# A nanobody against queuosine biosynthesis protein QueD

Target, QueD from Sphingomonas: MRVMVCGSFTATHSCVEGHPHQHEWHVTAWFDALARADARLHRAALDTLLARLDGTTLPADADWNEDIAKQIGLLCNCVKVRVWRQADRLGCEWRPPCSTASS

Starting nanobody, numbered sequentially rather than by an antibody scheme: EVQLQESGGGLVQAGGSLRLSCAASGRTAWINSMGWFRQAPGKEREFVAEIRLISGETYYADSVKGRFTISRDNAKNTVYLQMNSLKPEDTAVYYCAARLVDDPDYRYWGQGTQVTVSS

A model of the two together, with the target as the first chain:
């Protein structure tokens, strides 16, 4: 079963050095879940992360849409993440790379 | 850059308790885990405890399990180590450390705080 959770956060980034900009990111995250209880745990994990990001300045070496989507996906163990900046009509999607290891 | 600042160390009698704090500041967005290591004189630095900041999962070295508790306050970017039933063998410099997601090694370290347990 695959479940979808969404949320948003507002943060500052400096994709062009010396020009900090605040944006709102809309985040959609997909998880593989076996039961409804798993979906609530995944929602809680995403909410925890987005609350940590909200109102902050993101690290300059990882503050582009691609980086943000990747970091969220890794921190929350997502199977897909979409980030979207409505004001700019720009976004991206991230998926974990294919694993060649059995463990 | 991430900065880590420990506090709460000191001198305590055997059987006593101490609470260590580690505050993270700077660009903390992508930290996966924070934890504690310790180093006694003449010994290698050893793992004590770790907490995953998003999930709250905790891990302990066998030598401290049942006596030490790691916890977090995400709003303050702070982790705590509650050390109970302290023994002279727990005497060491305690270091806070942080690991980024997708990094097998702890990348950021505090300066350390001395814990001394007297008989």
């Amino acid at each position: 079963m695959r479940v979808m959770v969404c949320g948003s956060f507002t943060a500052t980034h400096s994709c062009v050095e010396g020009h900090p900009h605040q944006h709102e990111w809309h985040v959609t995250a997909w998880f593989d879940a076996l039961a409804r209880a798993d979906a609530r745990l995944h929602r809680a994990a995403l909410d925890t992360l987005l609350a940590r990001l909200d109102g902050t300045t993101l690290p300059a070496d990882a503050d582009w849409n691609e980086d943000i989507a990747k970091q969220i996906g890794l921190l929350c163990n997502c199977v897909k993440v979409r980030v979207w900046r409505q004001a700019d009509r720009l976004g991206c999607e991230w998926r974990p790379p294919c694993s060649t290891a059995s463990s | 850059e991430v900065q880590l600042q420990e506090s709460g160390g000191g001198l305590v009698q055997a059987g006593g308790s101490l609470r260590l704090s580690c505050a993270a500041s700077g660009r903390t967005a992508w930290i996966n885990s924070m934890g504690w290591f310790r180093q006694a004189p003449g010994k290698e630095r050893e793992f004590v405890a770790e907490i995953r900041l998003i999930s709250g999962e905790t891990y302990y070295a066998d030598s401290v399990k049942g006596r030490f508790t790691i916890s977090r306050d995400n709003a303050k970017n702070t982790v705590y180590l509650q050390m109970n039933s302290l023994k002279p063998e727990d005497t060491a410099v305690y270091y806070c450390a942080a690991r980024l997601v997708d990094d097998p090694d702890y990348r950021y370290w505090g300066q350390g705080t001395q814990v001394t347990v007297s008989s």

All structures and binding effects described here come from computational prediction, not measurement.

## CDR3 and the loops around target Arg52

Step 1 makes the substitution D102F in CDR3, which is predicted to weaken binding greatly. Binder Asp102 only grazes target Lys70 and Leu74, yet with phenylalanine the complex cannot be modelled reliably. Such light contacts do not explain the loss, and the starting design remains the current lead.

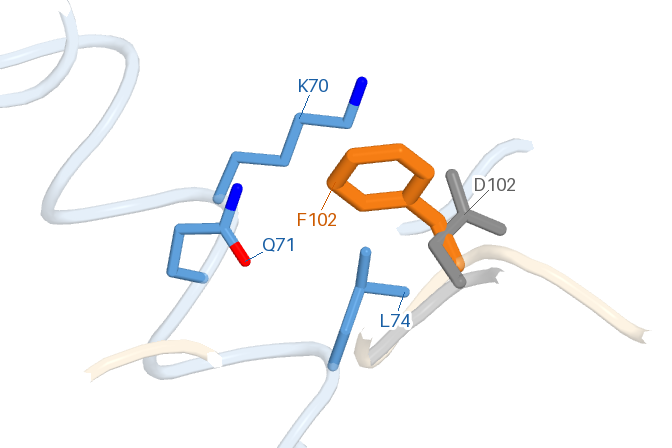
D102F near target Lys70, Gln71 and Leu74, with the old side chain gray, the new one orange and target residues blue. Each close-up shows one of several predicted models, with close polar atoms joined by dashes; the discussion ignores those that don't recur across predictions.

Step 2 combines I31L in CDR1 with D105S in CDR3, and the modelled interface improves. Binder residue 31 hydrogen-bonds to target Arg52 through its backbone both before and after, while residue 105 has no lasting contact in either form. The contacts reveal neither the cause nor which substitution is responsible. Both enter the current lead.

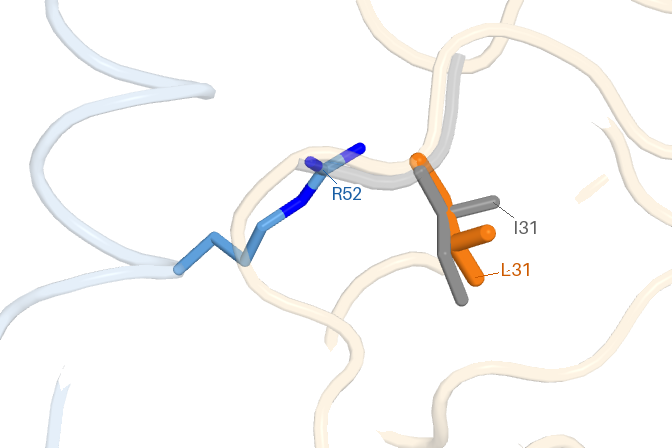
I31L beside target Arg52.

In step 3, L53I in CDR2 is disfavored by the calculation. Binder Leu53 brushes target Thr48 and Arg52, whereas isoleucine packs against that arginine. Target Arg52 gains a hydrogen bond with binder Asn77 but loses those to the backbone of binder Ala29 and Leu31, apparently a poor exchange. Leucine stays.

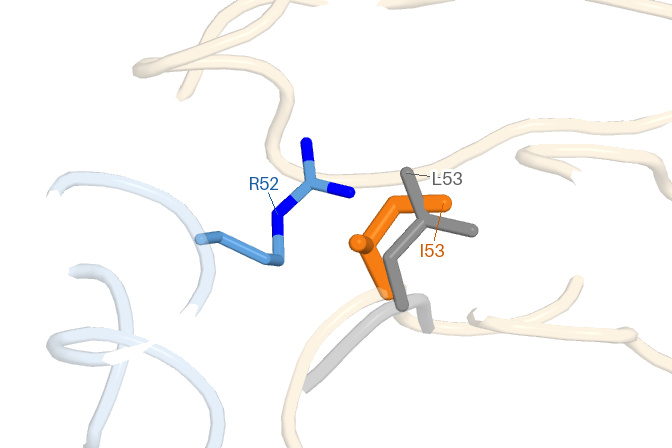
L53I beside target Arg52.

Step 4 pairs L31V with V101I and is expected to hurt badly. In the current lead, binder Leu31 bonds to target Arg52, and Val101 in CDR3 rests on target Leu74 and Leu75. The variant yields no dependable complex, so this step cannot apportion the damage, and both substitutions are dropped.

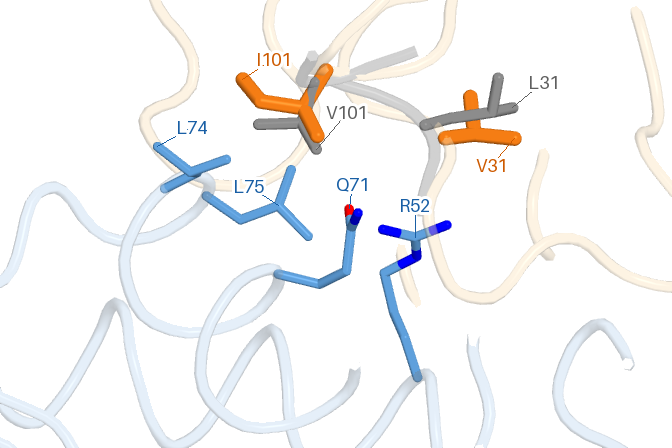
L31V and V101I with target Arg52, Gln71, Leu74 and Leu75.

With T28E in CDR1, step 5, the modelled interface deteriorates. Binder residue 28 keeps its backbone hydrogen bond to target Arg52, and binder Ile54 even gains packing against that arginine. The contacts offer no clear reason for the decline. Threonine is retained.

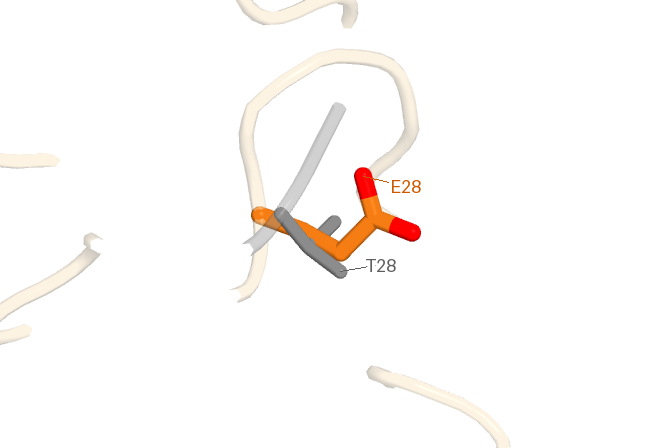
T28E, with no target residue close enough to be drawn.

## CDR2, CDR1 and the target's helices

Step 6 introduces S55V in CDR2, which is predicted to strengthen binding. Binder Ser55 has no consistent partner, but valine packs against target Cys76. The binder's own Arg52 also forms hydrogen bonds to target Asn77 and the backbone of target Leu74 and Leu75, although binder Arg27 leaves target Pro59. A small nonpolar side chain plausibly seats CDR2 against the helix end, where backbone carbonyls are free to accept bonds from an arginine. Val55 joins the current lead.

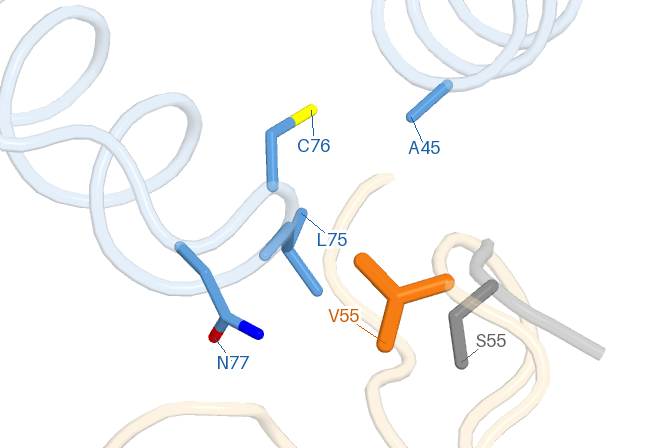
S55V with target Ala45, Leu75, Cys76 and Asn77.

Step 7, I54L in CDR2, is expected to hurt. Binder Ile54 lies against target Ala45, Leu49, Arg52 and Leu75. Leucine keeps both leucine contacts but trades Ala45 and Arg52 for Thr48. Binder Thr28 and Ala29 lose their backbone bonds to target Arg52, which engages binder Asn77 instead, and Ala29 leaves target Pro59. Since the two side chains are isomers, shape seems to matter here. Isoleucine stays.

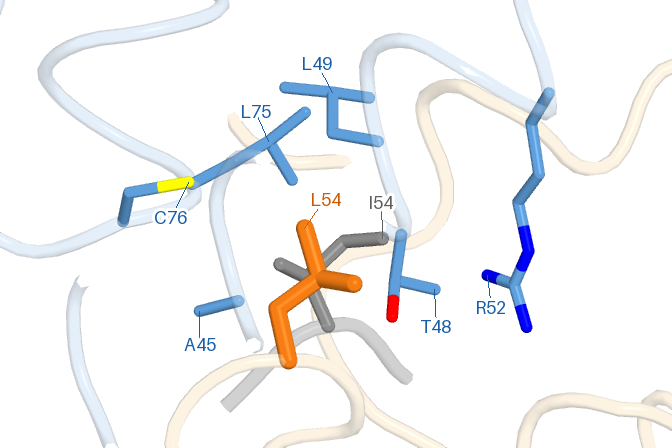
I54L among target Ala45, Thr48, Leu49, Arg52, Leu75 and Cys76.

The pair L31Q and I54S, step 8, is strongly disfavored by the calculation. No reliable complex emerges to compare with binder Leu31's backbone bond and Ile54's packing. Serine would probably leave the hydrophobic patch poorly covered, but glutamine may contribute too. Neither is kept.

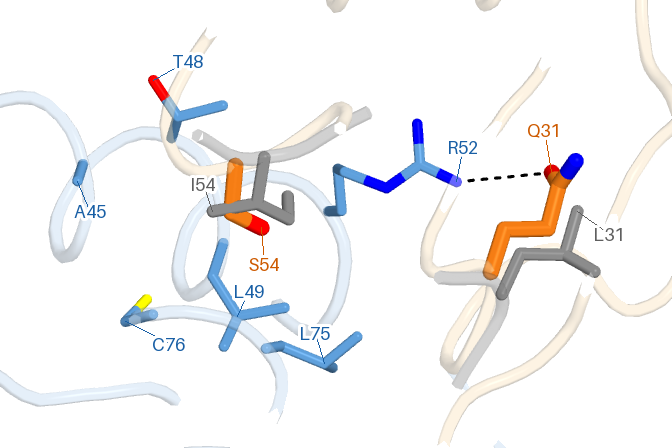
L31Q and I54S with target Ala45, Thr48, Leu49, Arg52, Leu75 and Cys76.

Step 9 tries L31A, which is predicted to weaken binding. The backbone bond to target Arg52 survives, but binder Ala29 comes away from target Pro59. The leucine side chain may therefore help hold CDR1 in shape, and it is retained.

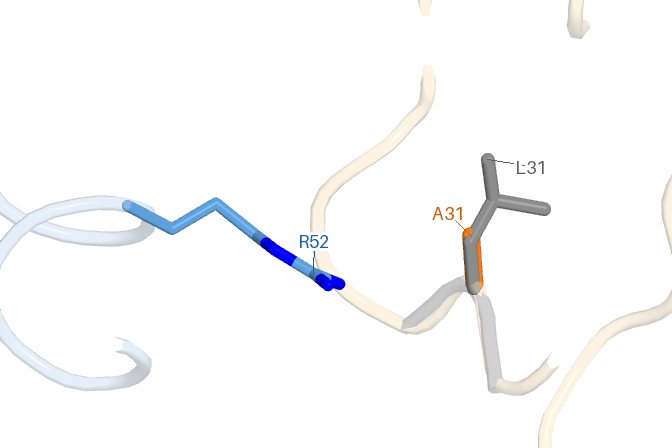
L31A beside target Arg52.

In step 10, I54W makes the modelled interface deteriorate sharply. Tryptophan still touches target Leu49, Arg52 and Leu75, exchanging Ala45 for Thr48. Binder Arg27 regains target Pro59 and binder Asn77 bonds to target Arg52, but binder Ala29 and Leu31 lose their bonds to that arginine, and Ala29 loses Pro59. The bulky ring probably disturbs the fit between the arginine and CDR1. The current lead stands.

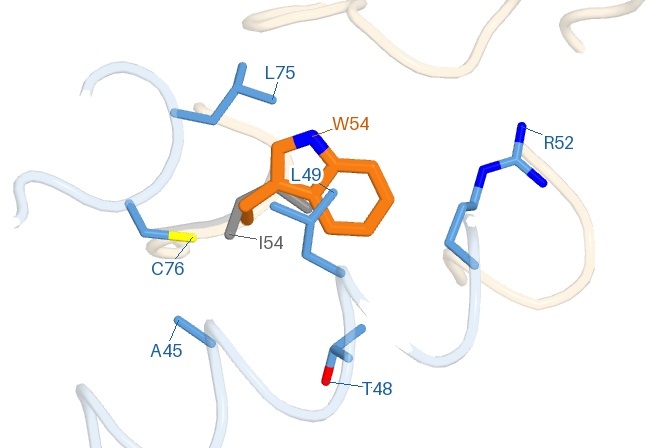
I54W among target Ala45, Thr48, Leu49, Arg52, Leu75 and Cys76.

## Binder Trp30 and CDR3

Step 11 combines W30V with V101L and is predicted to weaken binding severely. Binder Trp30 in CDR1 packs against target Leu53, Pro59, Ala62, Ile68, Gln71 and Leu75, and hydrogen-bonds to the Ala62 backbone. Binder Val101 covers target Gln71, Leu74 and Leu75. The variant has no trustworthy modelled complex. Valine can supply neither tryptophan's broad surface nor its ring NH, a likely cause, though V101L is not tested separately. Both are discarded.

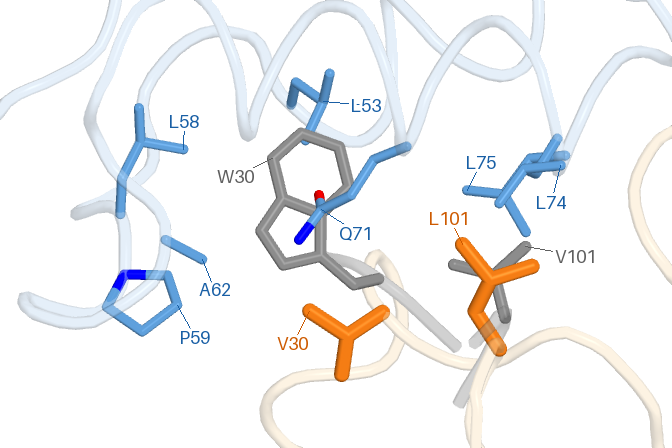
W30V and V101L with target Leu53, Leu58, Pro59, Ala62, Gln71, Leu74 and Leu75.

Step 12 applies D102F to the current lead, where it is disfavored by the calculation. Binder Asp102 now forms a salt bridge with target Lys70 and touches Leu74. Phenylalanine packs against target Lys70, Gln71 and Leu74 but cannot pair charges. CDR1 also loosens, losing the Ala29 packing on target Pro59, the Trp30 bond to target Ala62 and the Leu31 bond to target Arg52. The new packing evidently does not compensate, and aspartate stays.

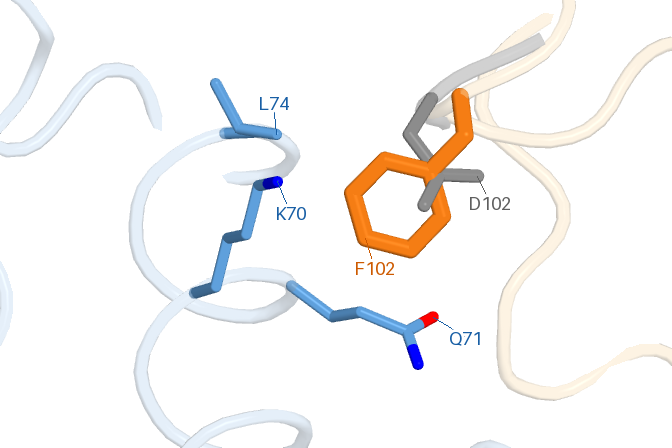
D102F near target Lys70, Gln71 and Leu74.

Step 13, Y106K in CDR3, is expected to help. Neither side chain holds a contact with the target, so the effect appears indirect. Binder Arg27 returns to target Pro59 and binder Ile54 reaches target Cys76. Meanwhile, binder Trp30 stops packing on target Ala62 and the Asp102 salt bridge disappears, suggesting that this bridge is dispensable. Lys106 is carried into the current lead.

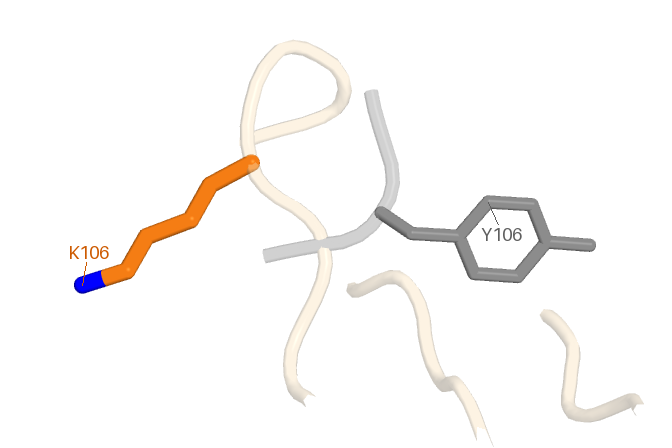
Y106K, shown by laying the old binder onto the new pose, with no target residue close enough to be drawn.

## The CDR1 backbone and its neighbors

Step 14 makes L31H, and the modelled interface deteriorates. Histidine preserves the backbone bond to target Arg52, and the other contacts hold, leaving the result unexplained. Leucine remains.

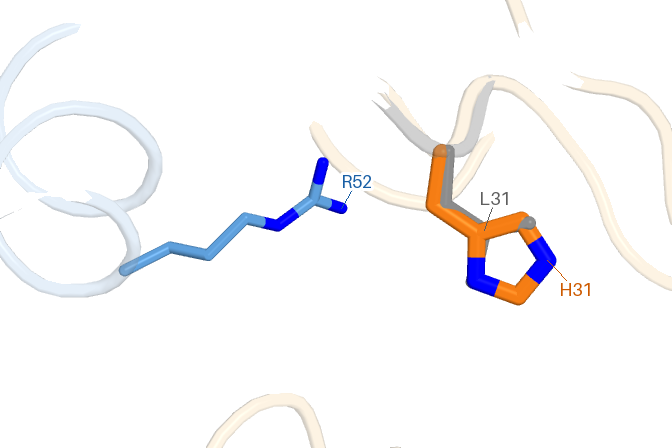
L31H beside target Arg52.

Together, A29T and I54F in step 15 are predicted to weaken binding. Threonine keeps binder Ala29's packing on target Pro59 but loses its backbone bond to target Arg52. Phenylalanine retains target Thr48, Leu49, Arg52 and Leu75 while giving up Ala45 and Cys76. Once more, target Arg52 releases binder Leu31 and bonds to binder Asn77. The pattern resembles I54W, but either substitution could be responsible, and neither is adopted.

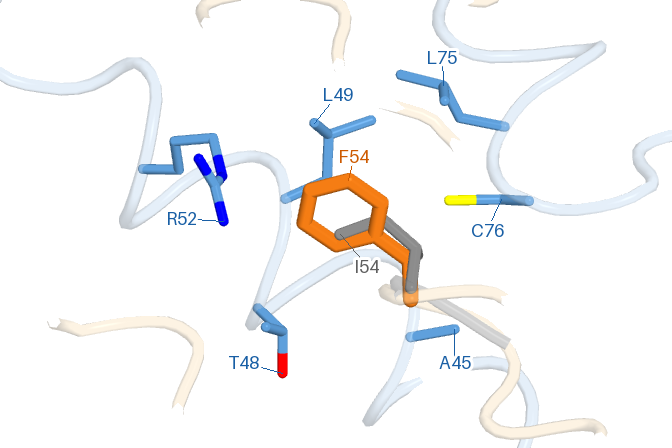
I54F among target Ala45, Thr48, Leu49, Arg52, Leu75 and Cys76.

Step 16, A29P, is expected to hurt considerably. The backbone bond to target Arg52 persists, but packing on target Pro59 is lost, as are binder Trp30's bond to target Ala62 and Ile54's contact with target Thr48. Proline restricts the backbone and may misalign the adjacent tryptophan. Alanine stays.

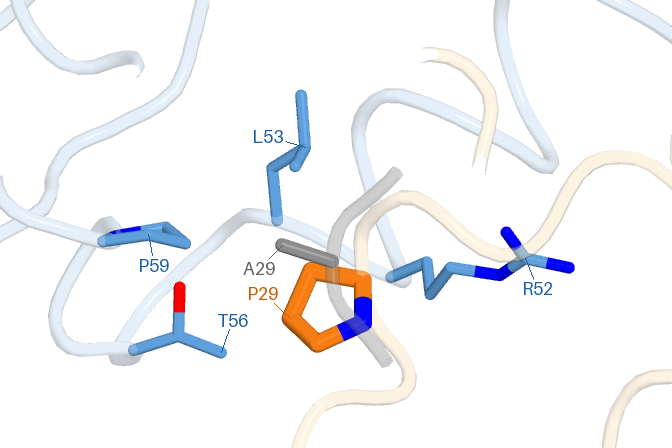
A29P with target Arg52, Leu53, Thr56 and Pro59.

In step 17, L31V alone is heavily disfavored by the calculation. Valine loses the backbone bond to target Arg52 and merely skims target Leu75. Binder Ala29 leaves target Pro59, Trp30 loses its bond to target Ala62, and Ile54 leaves target Thr48. Branching at the beta carbon, next to the backbone, may distort the loop, which could also account for step 4. The substitution is rejected.

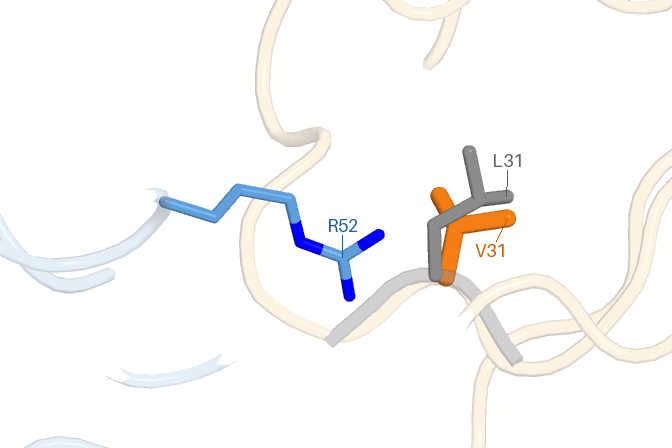
L31V beside target Arg52.

Step 18 pairs A29L with R52K in CDR2, and the modelled interface deteriorates. Leucine keeps the backbone bond to target Arg52 and swaps Pro59 for packing on target Arg52, Leu53, Thr56 and Leu58. Lysine, lacking arginine's spread of donors, loses the bonds to target Leu74, Leu75 and Asn77. Binder Arg27 also leaves target Pro59, and Trp30 loses target Ile68 and its Ala62 bond. The two effects cannot be separated, and the current lead is unchanged.

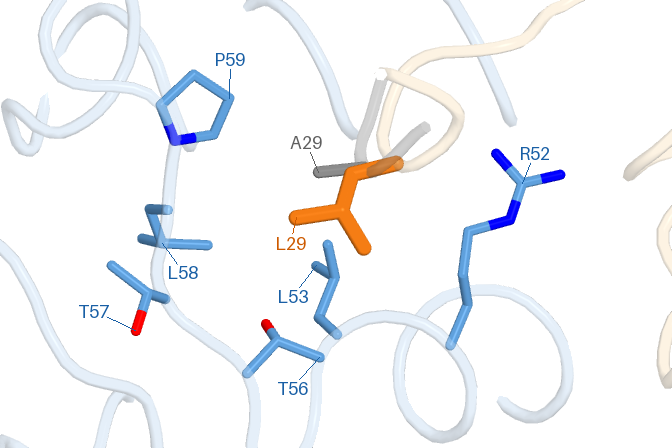
A29L with target Arg52, Leu53, Thr56, Thr57, Leu58 and Pro59.

Step 19, L31I, restores the starting residue and is predicted to weaken binding markedly. Like valine, isoleucine only skims target Leu75. Target Arg52 exchanges the backbone of binder residues 29 and 31 for binder Asn77, while Ala29 loses target Pro59 and Trp30 its bond to target Ala62. This supports a penalty for beta branching and suggests that I31L contributed in step 2, although Ile31 does make its backbone bond in the starting design. Leucine is kept.

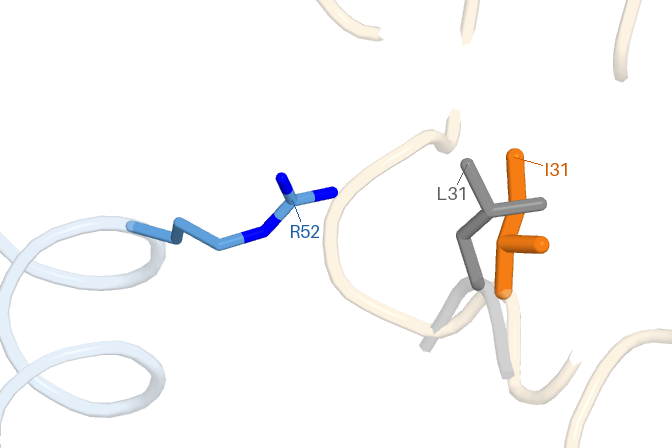
L31I beside target Arg52.

## What the target wants

The best design, from step 13, carries I31L, S55V, D105S and Y106K. It is predicted to bind far better than the start, with moderate confidence in the modelled interface.

Final nanobody: EVQLQESGGGLVQAGGSLRLSCAASGRTAWLNSMGWFRQAPGKEREFVAEIRLIVGETYYADSVKGRFTISRDNAKNTVYLQMNSLKPEDTAVYYCAARLVDDPSKRYWGQGTQVTVSS

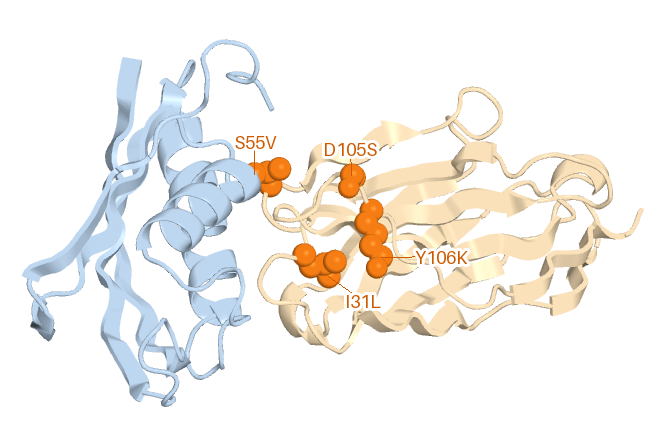
The whole final complex, with the target pale blue, the binder pale orange and side chains that differ from the start as orange spheres.

The predictions favor a CDR1 that offers the backbone of binder residues 28, 29 and 31 to target Arg52, with threonine at 28, a small alanine at 29 and leucine at 31. Binder Trp30 supplies a large aromatic surface among target Leu53, Pro59, Ile68, Gln71 and Leu75, and binder Arg27 adds a salt bridge to target Asp61.

In CDR2, the calculations favor leucine at 53, isoleucine at 54 against the helical patch around target Leu49 and Leu75, and valine at 55 against target Cys76. Binder Arg52 provides hydrogen-bond donors at the helix end. In CDR3, Val101 covers target Leu74 and Leu75, while Ser105 and Lys106 are carried without direct contacts. Aspartate is preferred to phenylalanine at 102, despite ending up near the like-charged target Asp61.

The predictions argue against beta branching at binder position 31, proline at 29, and bulky rings at 54 or 102. Above all, they disfavor new contacts that come at the cost of the bonds between the CDR1 backbone and target Arg52.